The target is a DUF6894 domain-containing protein from an unclassified Mesorhizobium, and the sequence used here may be just one domain of it. The binding site spans one face of a helix and the neighbouring C-terminal strand, along with nearby loop residues.

Target sequence: MALYYFDVDDNGTFYPDDEGTECDTFDQVKEEATRALVEIIKDSLPYGDRHKLVIKVREDGGAIVLRASII

The starting binder is an antibody Fv: VH: QVQLVQSGAEVKKPGASVKVSCKASGYTFTSYNIGWFRQAPGQGLEWIGDINPRSGKRNYNEIFKGKATMTADTSTNTAYMELSSLRSEDTAVYYCSRASGDILFDYWGQGTLVTVSS VL: DIQMTQRPDSLSASVGDRVTMSCKSSQSNNPFVKFEFNLTWYQQKPGQPPKLLIYWYDERASGVPDRFSGSGSGTDFTFTISSLQPEDIATYYCQNYEYPRRTFGQGTKVEIK

Backbone model:
């Protein structure tokens, strides 16, 4: 169980996650990052050609442990 | 500039304990985590754990829980790793390293050989 | 529970050769999302502590010569020495970080013919 922060980098504009999400496993961290990507894309339709959406996941100590983007 | 100097080689009998020191200089000690690693003769690297010197937060490899104890003394800029109940398979070179960005081990100590023999 | 498997265990090559080794994670791939991990590569020369060469799977650490490079995605990572030099005799380790665990591969030993 640890607290992870899911920051959004949308074409270089940074949107920090101030609340965080508790995850038991790293697979859950991947699932949360995927959910965030999908929800941002869904909420931004018609989004146009926005090619650089990245979720940058920080662990409780502040280090980035995962980057996630749509293929 | 950045330097991690470890204590000297140790020879111990099975059942004893050993405490390895790692003295940091050339940077702000409390701003970087310290990781501990070991390498048995002719073998690869194995992560033991890491410690945040500011908060005292520790993460141990499960294999070393109850075996290794990490501490940090901010007044002397020194990290310590103690191994208890030593066995011959604990014979290894033990390294400390500084974590840049909390996850990159960019500066390493020279290593401390711990030999456990009857 | 992540295992990192390096291939080959050892190799022998001539000065000037291109040298390639792999590091595979036991994790699953995702066909829709690109996940990038802070996979690192370390060089360890005989009698010396490890030296950081590559981080975030393809970023060269400061002061590291251009002949060293990393690449990969998902669970498959490659480390390349474009033109092997005599001073590159060492064992090379990949390391994965998946909170809180740090897992090294078993190493690839590089020798000069």
């Amino acid at each position: 169980m640890a607290l992870y922060y899911f920051d959004v980098d949308d074409n270089g504009t940074f949107y920090p996650d101030d609340e965080g999400t508790e995850c038991d496993t790293f697979d859950q961290v991947k699932e949360e990052a995927t959910r965030a990507l999908v929800e941002i894309i869904k909420d931004s339709l018609p989004y146009g050609d926005r090619h650089k959406l990245v979720i940058k996941v920080r662990e409780d100590g502040g280090a980035i442990v995962l980057r996630a983007s749509i293929i | 500039q950045v330097q991690l100097v470890q204590s000297g080689a140790e020879v111990k009998k099975p059942g004893a304990s050993v405490k390895v020191s790692c003295k940091a200089s050339g940077y702000t000690f409390t701003s970087y985590n310290i990781g501990w690693f070991r390498q048995a003769p002719g073998q690869g690297l194995e992560w033991i754990g890491d410690i945040n010197p500011r908060s005292g937060k520790r993460n141990y490899n499960e294999i070393f829980k109850g075996k290794a104890t990490m501490t940090a003394d901010t007044s002397t800029n020194t990290a310590y790793m103690e191994l208890s109940s030593l066995r011959s398979e604990d014979t290894a070179v033990y390294y400390c390293s500084r974590a840049s960005g909390d996850i990159l081990f960019d500066y390493w100590g020279q290593g401390t050989l711990v030999t456990v023999s009857s | 529970d992540i295992q990192m498997t390096q291939r080959p265990d050892s190799l022998s090559a001539s000065v000037g050769d291109r040298v390639t080794m792999s590091c595979k994670s036991s994790q699953s791939n995702n066909p829709f999302v690109k996940f990038e991990f802070n996979l690192t590569w370390y060089q360890q020369k005989p009698g010396q502590p490890p030296k950081l060469l590559i981080y975030w799977y393809d970023e060269r650490a400061s002061g590291v010569p251009d002949r060293f490079s990393g690449s990969g995605s998902g669970t498959d990572f490659t480390f390349t020495i474009s033109s092997l030099q005599p001073e590159d005799i060492a064992t090379y380790y990949c390391q994965n970080y998946e909170y809180p665990r740090r897992t090294f591969g078993q190493g690839t030993k590089v020798e000069i013919k």

Numbering runs sequentially along each chain rather than following an antibody scheme. Binder residues are marked heavy or light, and all others belong to the target. Every structure and binding outcome here is computed, not measured.

In the starting model, CDR-L1 lies alongside the target's last strand, with backbone hydrogen bonds from light F32, light K34 and light E36 to I71, S69 and R67. The alternating side chains of light V33, light F35 and light F37 sit between strand and helix. Light W56 rests against the strand, and heavy K57 forms a salt bridge with D60. Each variant is built on the current lead, initially this design, and compared with it.

## Variant 1: heavy 52

Heavy N52->Y leaves predicted affinity about the same. Neither asparagine nor tyrosine makes lasting contact with the target from this CDR-H2 position. Elsewhere, heavy K57 loses its salt bridge to D60 while light E98 gains one to K30. The starting design remains the current lead.

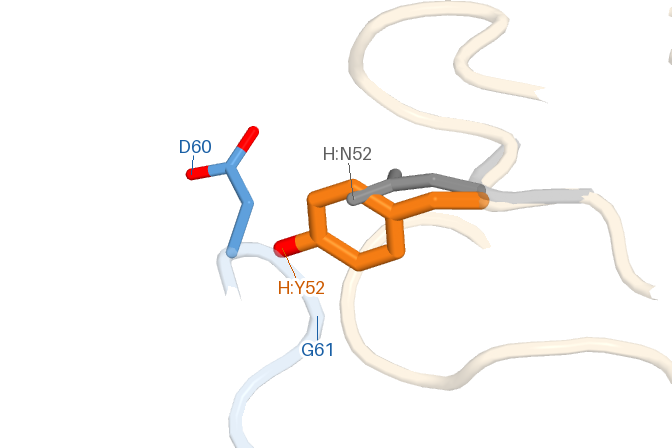
Heavy N52->Y is shown near D60 and G61, with the old binder overlaid on the new pose, the old side chain gray, the new one orange and target residues blue. Dashes in these pictures mark polar contacts in a single prediction; some don't hold up in repeat predictions, and the text doesn't count them.

## Variant 2: heavy 57 and light 37

Heavy K57->N + light F37->N is predicted to bind more weakly. The neutral heavy N57 gives up the salt bridge to D60. Where light F37 lies against F26, K30 and L66, the smaller, polar asparagine only grazes V65 and L66. Lost nonpolar contact is a plausible cause, but the two substitutions cannot be separated.

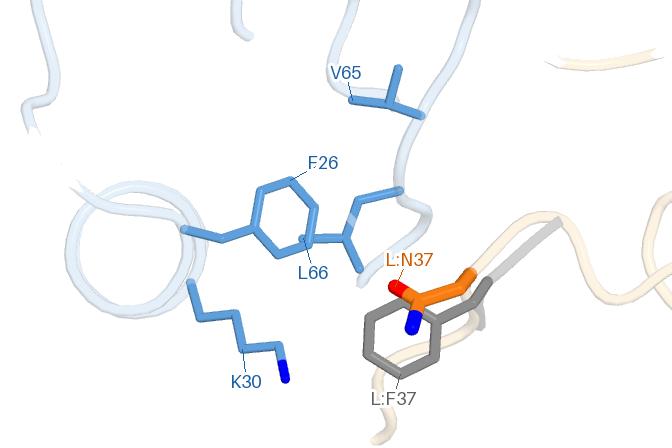
Light F37->N is shown with F26, K30, V65 and L66.

## Variant 3: light 33 and 34

With light V33->T + light K34->Y, predicted affinity falls. Light V33 nestles against T34, L37 and A68, whereas threonine finds no stable contact. Light Y34 keeps the backbone bond to S69, leans on T34 and L37, and hydrogen-bonds to T34.

The binder also shifts. Light E36 gains contacts with R67 and S69, but the links from light F32 to I71, light F37 to F26 and heavy K57 to D60 disappear, apparently a poor exchange.

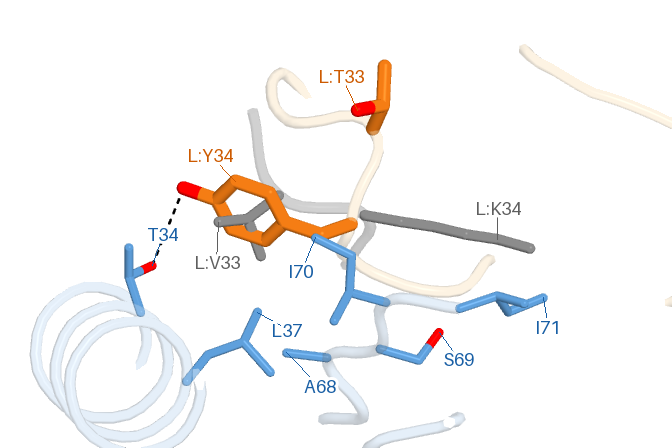
Light V33->T + light K34->Y is shown with T34, L37 and A68 through I71.

## Variant 4: light 37 and 56

Light F37->Y + light W56->Y is predicted to bind much more weakly. Light Y37 keeps the phenylalanine's contacts and adds a hydrogen bond to K30. In CDR-L2, light W56 covers I64, L66 and R67, while tyrosine reaches only I64, touching it and hydrogen-bonding to its backbone. That smaller footprint makes the tryptophan's loss a suspect, though this pair cannot prove it.

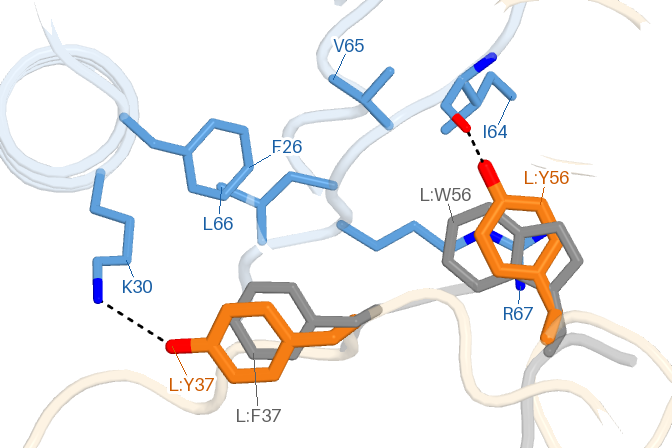
Light F37->Y + light W56->Y is shown with F26, K30 and I64 through R67.

## Variant 5: threonine at light 33

With light V33->T alone, predicted affinity falls sharply. Threonine has nearly the shape of valine but replaces a methyl with a hydroxyl, and the snug contact with T34, L37 and A68 becomes marginal. This largely nonpolar spot probably offers the hydroxyl little in return for the water it must shed. The milder loss in variant 3 suggests that light Y34 partly fills in there.

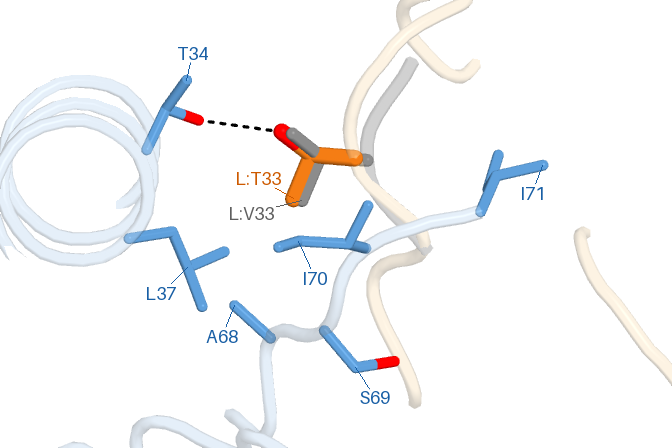
Light V33->T is shown with T34, L37 and A68 through I71.

## Variant 6: isoleucine at light 33

Light V33->I is predicted to bind about as tightly as the current lead. Isoleucine keeps contact with T34 and L37, though not A68. Set beside threonine, this suggests that staying nonpolar matters more than exact size. The heavy K57 salt bridge again disappears without evident cost. Valine stays.

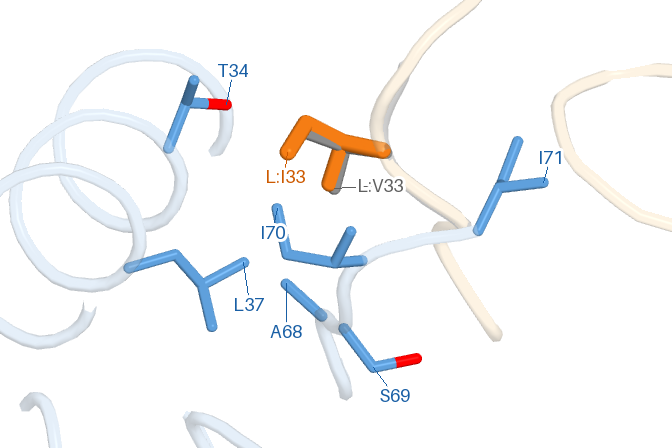
Light V33->I is shown with T34, L37 and A68 through I71.

## Variant 7: light 32 and 37

Light F32->Y + light F37->V is predicted to bind more tightly. Light Y32 preserves the backbone bond to I71. Light V37 gives up the ring's broad contact and only brushes V65 and L66, and light E98 leaves F26.

The gains appear on the other chain, where heavy N33 meets G61 and heavy G101 forms backbone hydrogen bonds with G62 and I64. A smaller residue at light 37 may let the heavy chain settle closer, but neither substitution is tested alone. Both pass into the current lead.

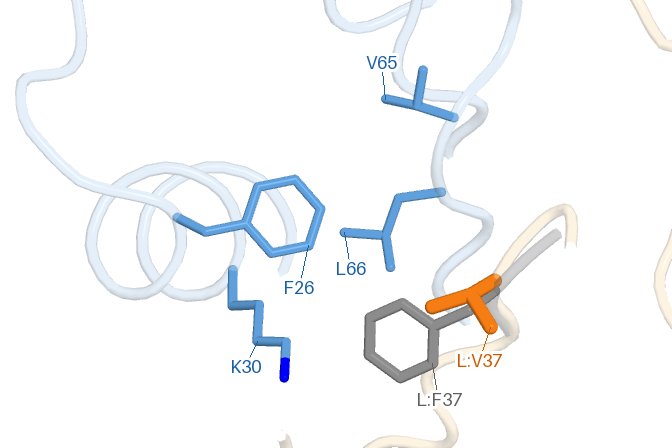
Light F37->V is shown with F26, K30, V65 and L66.

## Variant 8: heavy 104 and light 27

For heavy L104->F + light Q27->L, predicted affinity falls steeply. Heavy L104 in CDR-H3 rests on A63, a contact the bulkier phenylalanine does not keep. Light Q27 hydrogen-bonds to K30, which a leucine side chain cannot do. The recent contacts of heavy N33 and heavy G101 vanish too, and either substitution could be responsible.

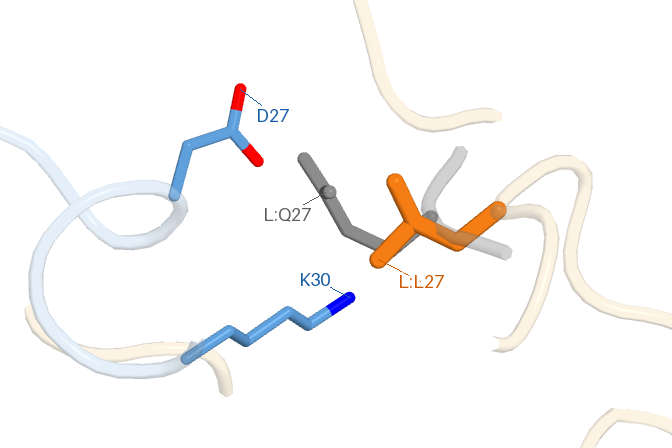
Light Q27->L is shown with D27 and K30.

## Variant 9: light 28 and 37

Light S28->G + light V37->I is predicted to bind more weakly. The backbone hydrogen bond between light S28 and K30 fades to a glancing touch, while isoleucine skims V65 and L66 just as valine does. Glycine may loosen CDR-L1, although a cost from the larger isoleucine cannot be excluded.

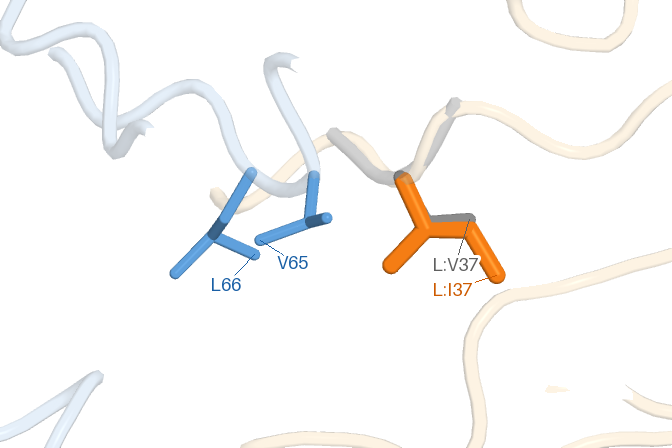
Light V37->I is shown with V65 and L66.

## Variant 10: heavy 101

With heavy G101->E, predicted affinity rises. The local contacts do not explain why: this CDR-H3 position loses its backbone bonds to G62 and I64, and the glutamate hardly reaches A63. Heavy N33, heavy L104 and light E36 also lose some contact.

Meanwhile, light V37 and light E98 come up against F26, and light E98 forms a salt bridge with K30. The benefit may therefore be indirect, through a better fit against the helix. This variant becomes the current lead.

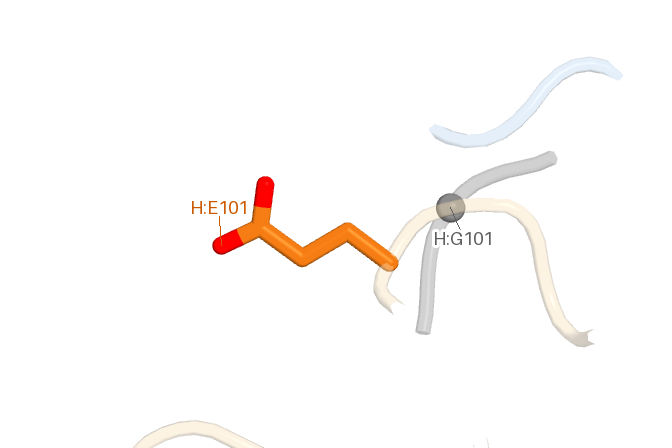
Heavy G101->E is shown with the old binder overlaid on the new pose and no target residue close enough to draw.

## Variant 11: light 36 and 99

Light E36->W + light Y99->N is predicted to bind far more weakly. Light W36 retains the backbone bond to R67 and lies against R67 and S69, but removes a negative charge beside that arginine. In CDR-L3, light Y99 contacts Y4, E59 and V65, whereas asparagine offers hydrogen bonds to Y4 and E59. Light V37 also loses F26. The new contacts seem not to make up for the lost ring, the lost charge or both.

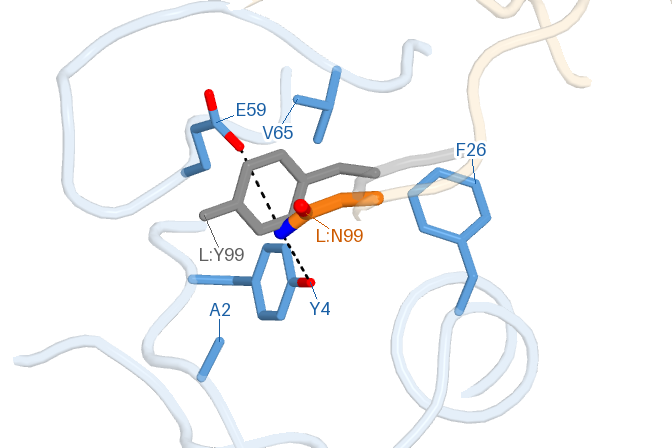
Light Y99->N is shown with A2, Y4, F26, E59 and V65.

## Variant 12: light 30

Light N30->I makes predicted affinity fall. Asparagine only grazes I71, while isoleucine settles on the helix at K30, E31 and T34. Despite further gains, including the heavy K57 salt bridge, light V33 loses L37, light V37 loses F26 and light E98 loses its bridge to K30. Placing a hydrophobic group on this polar stretch seems to disturb more valuable helix contacts.

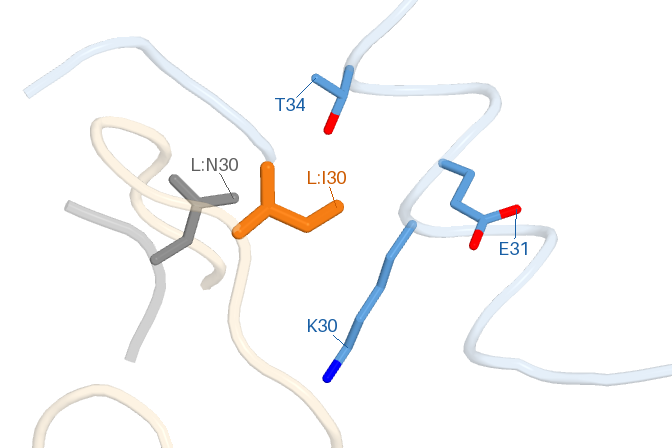
Light N30->I is shown with K30, E31 and T34.

## Variant 13: light 34 and 97

Light K34->G + light Y97->D is predicted to bind much more weakly. In the current lead, light K34 pairs with the backbone of S69 and light Y97 just reaches V65. The variant cannot be placed reliably on the target, so its contacts are unknown. Glycine could destabilize the paired strand, and aspartate could be unwelcome beside a valine, but both ideas are conjecture.

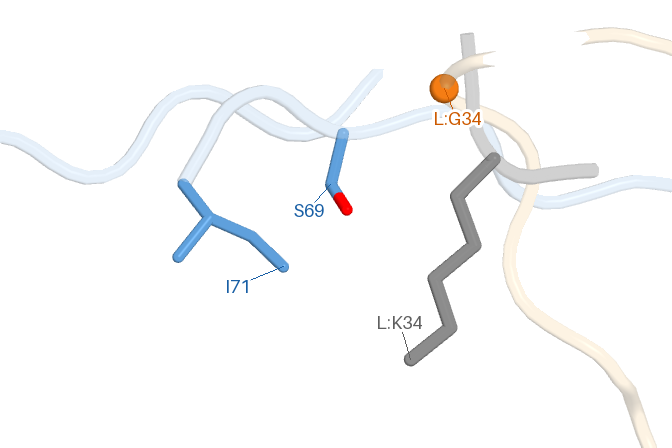
Light K34->G is shown with S69 and I71.

## Variant 14: light 35 and 36

With light F35->I + light E36->F, predicted affinity falls a long way. Light F35 normally sits against K30, L66 and A68, with light E36 bonded to the backbone of R67. Now the binder adopts a different pose: light F36 takes over the old ring's place, and light I35 touches A68 and pairs with S69. The loop appears to slip by a residue, which suggests that the spacing of its hydrophobic side chains helps set the strand's register.

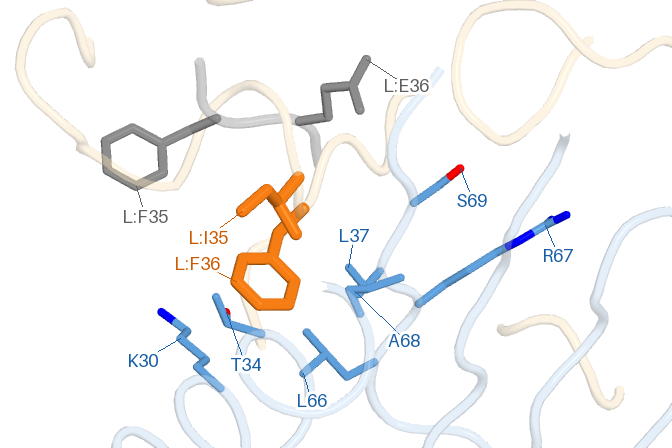
Light F35->I + light E36->F is shown with K30, T34, L37 and L66 through S69, with the old binder overlaid on the new pose.

## Variant 15: light 56

Light W56->Y alone is predicted to bind far more weakly. Tryptophan spans I64, L66 and R67, while the tyrosine variant has no dependable modelled position on the target. Together with variant 4, this suggests that the patch needs the broad surface of an indole, which tyrosine's single ring cannot supply.

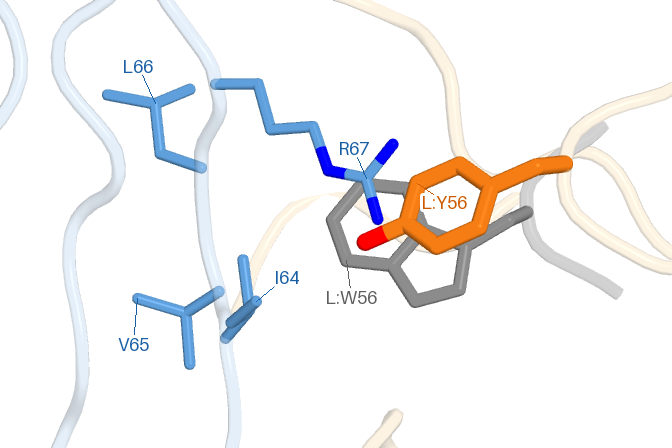
Light W56->Y is shown with I64, V65, L66 and R67.

## Variant 16: heavy 32 and light 97

Heavy Y32->H + light Y97->F is predicted to bind more tightly. Heavy 32, in CDR-H1, makes no persistent contact before or after, and light 97 only brushes V65 with either ring. Elsewhere, light Y99 gains a hydrogen bond to E59. Dropping a hydroxyl near V65 might help, but the contacts do not clearly explain the gain or assign it to either substitution. Both are kept.

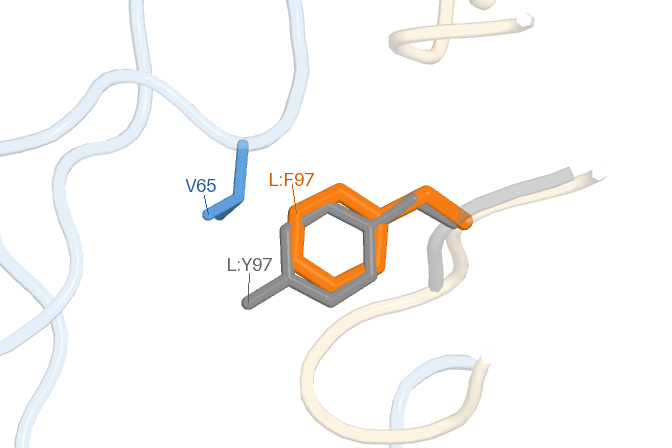
Light Y97->F is shown with V65.

## What this target wants

Variant 16 is the best design overall and is predicted to bind far more tightly than the start. It carries heavy Y32->H + heavy G101->E + light F32->Y + light F37->V + light Y97->F.

Final sequence: VH: QVQLVQSGAEVKKPGASVKVSCKASGYTFTSHNIGWFRQAPGQGLEWIGDINPRSGKRNYNEIFKGKATMTADTSTNTAYMELSSLRSEDTAVYYCSRASEDILFDYWGQGTLVTVSS VL: DIQMTQRPDSLSASVGDRVTMSCKSSQSNNPYVKFEVNLTWYQQKPGQPPKLLIYWYDERASGVPDRFSGSGSGTDFTFTISSLQPEDIATYYCQNFEYPRRTFGQGTKVEIK

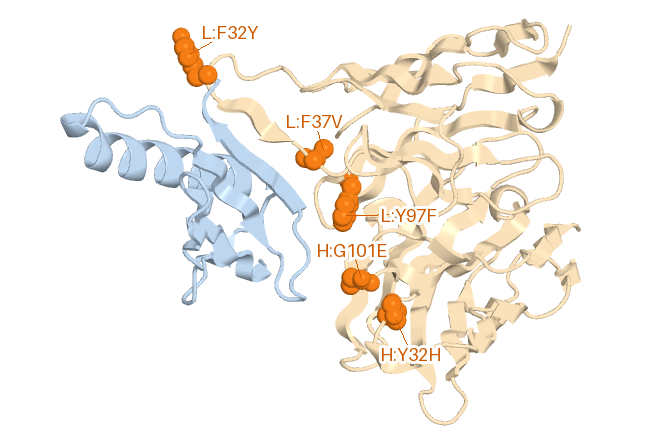
The final complex is shown with the target pale blue, the binder pale orange and the side chains that differ from the start as orange spheres.

The predictions favor a binder that pairs with the target's last strand, using the backbone of light 32, 34 and 36 against I71, S69 and R67. Between these, they favor a nonpolar valine or isoleucine at light 33 against L37, and retain phenylalanine at light 35 against K30, L66 and A68. Light 37 need not be aromatic, since valine reaches F26 in the final model.

Around that core, the predictions strongly prefer tryptophan to tyrosine at light 56. The best design also places glutamates at light 36 and 98 opposite R67 and K30, although light E98 sits close to the like-charged D27, and spreads light Y99 over Y4, F26, E59 and V65. The heavy chain contributes mainly heavy I103 against A63, yet glutamate at heavy 101 is favored with almost no direct contact.

The clearest things to avoid are a polar residue at light 33, a smaller ring at light 56 and isoleucine at light 30. Paired substitutions also caution against adding glycines to CDR-L1 or moving its central phenylalanine. Across these variants, the predictions favor preserving the strand pairing and its hydrophobic fit over simply adding contacts.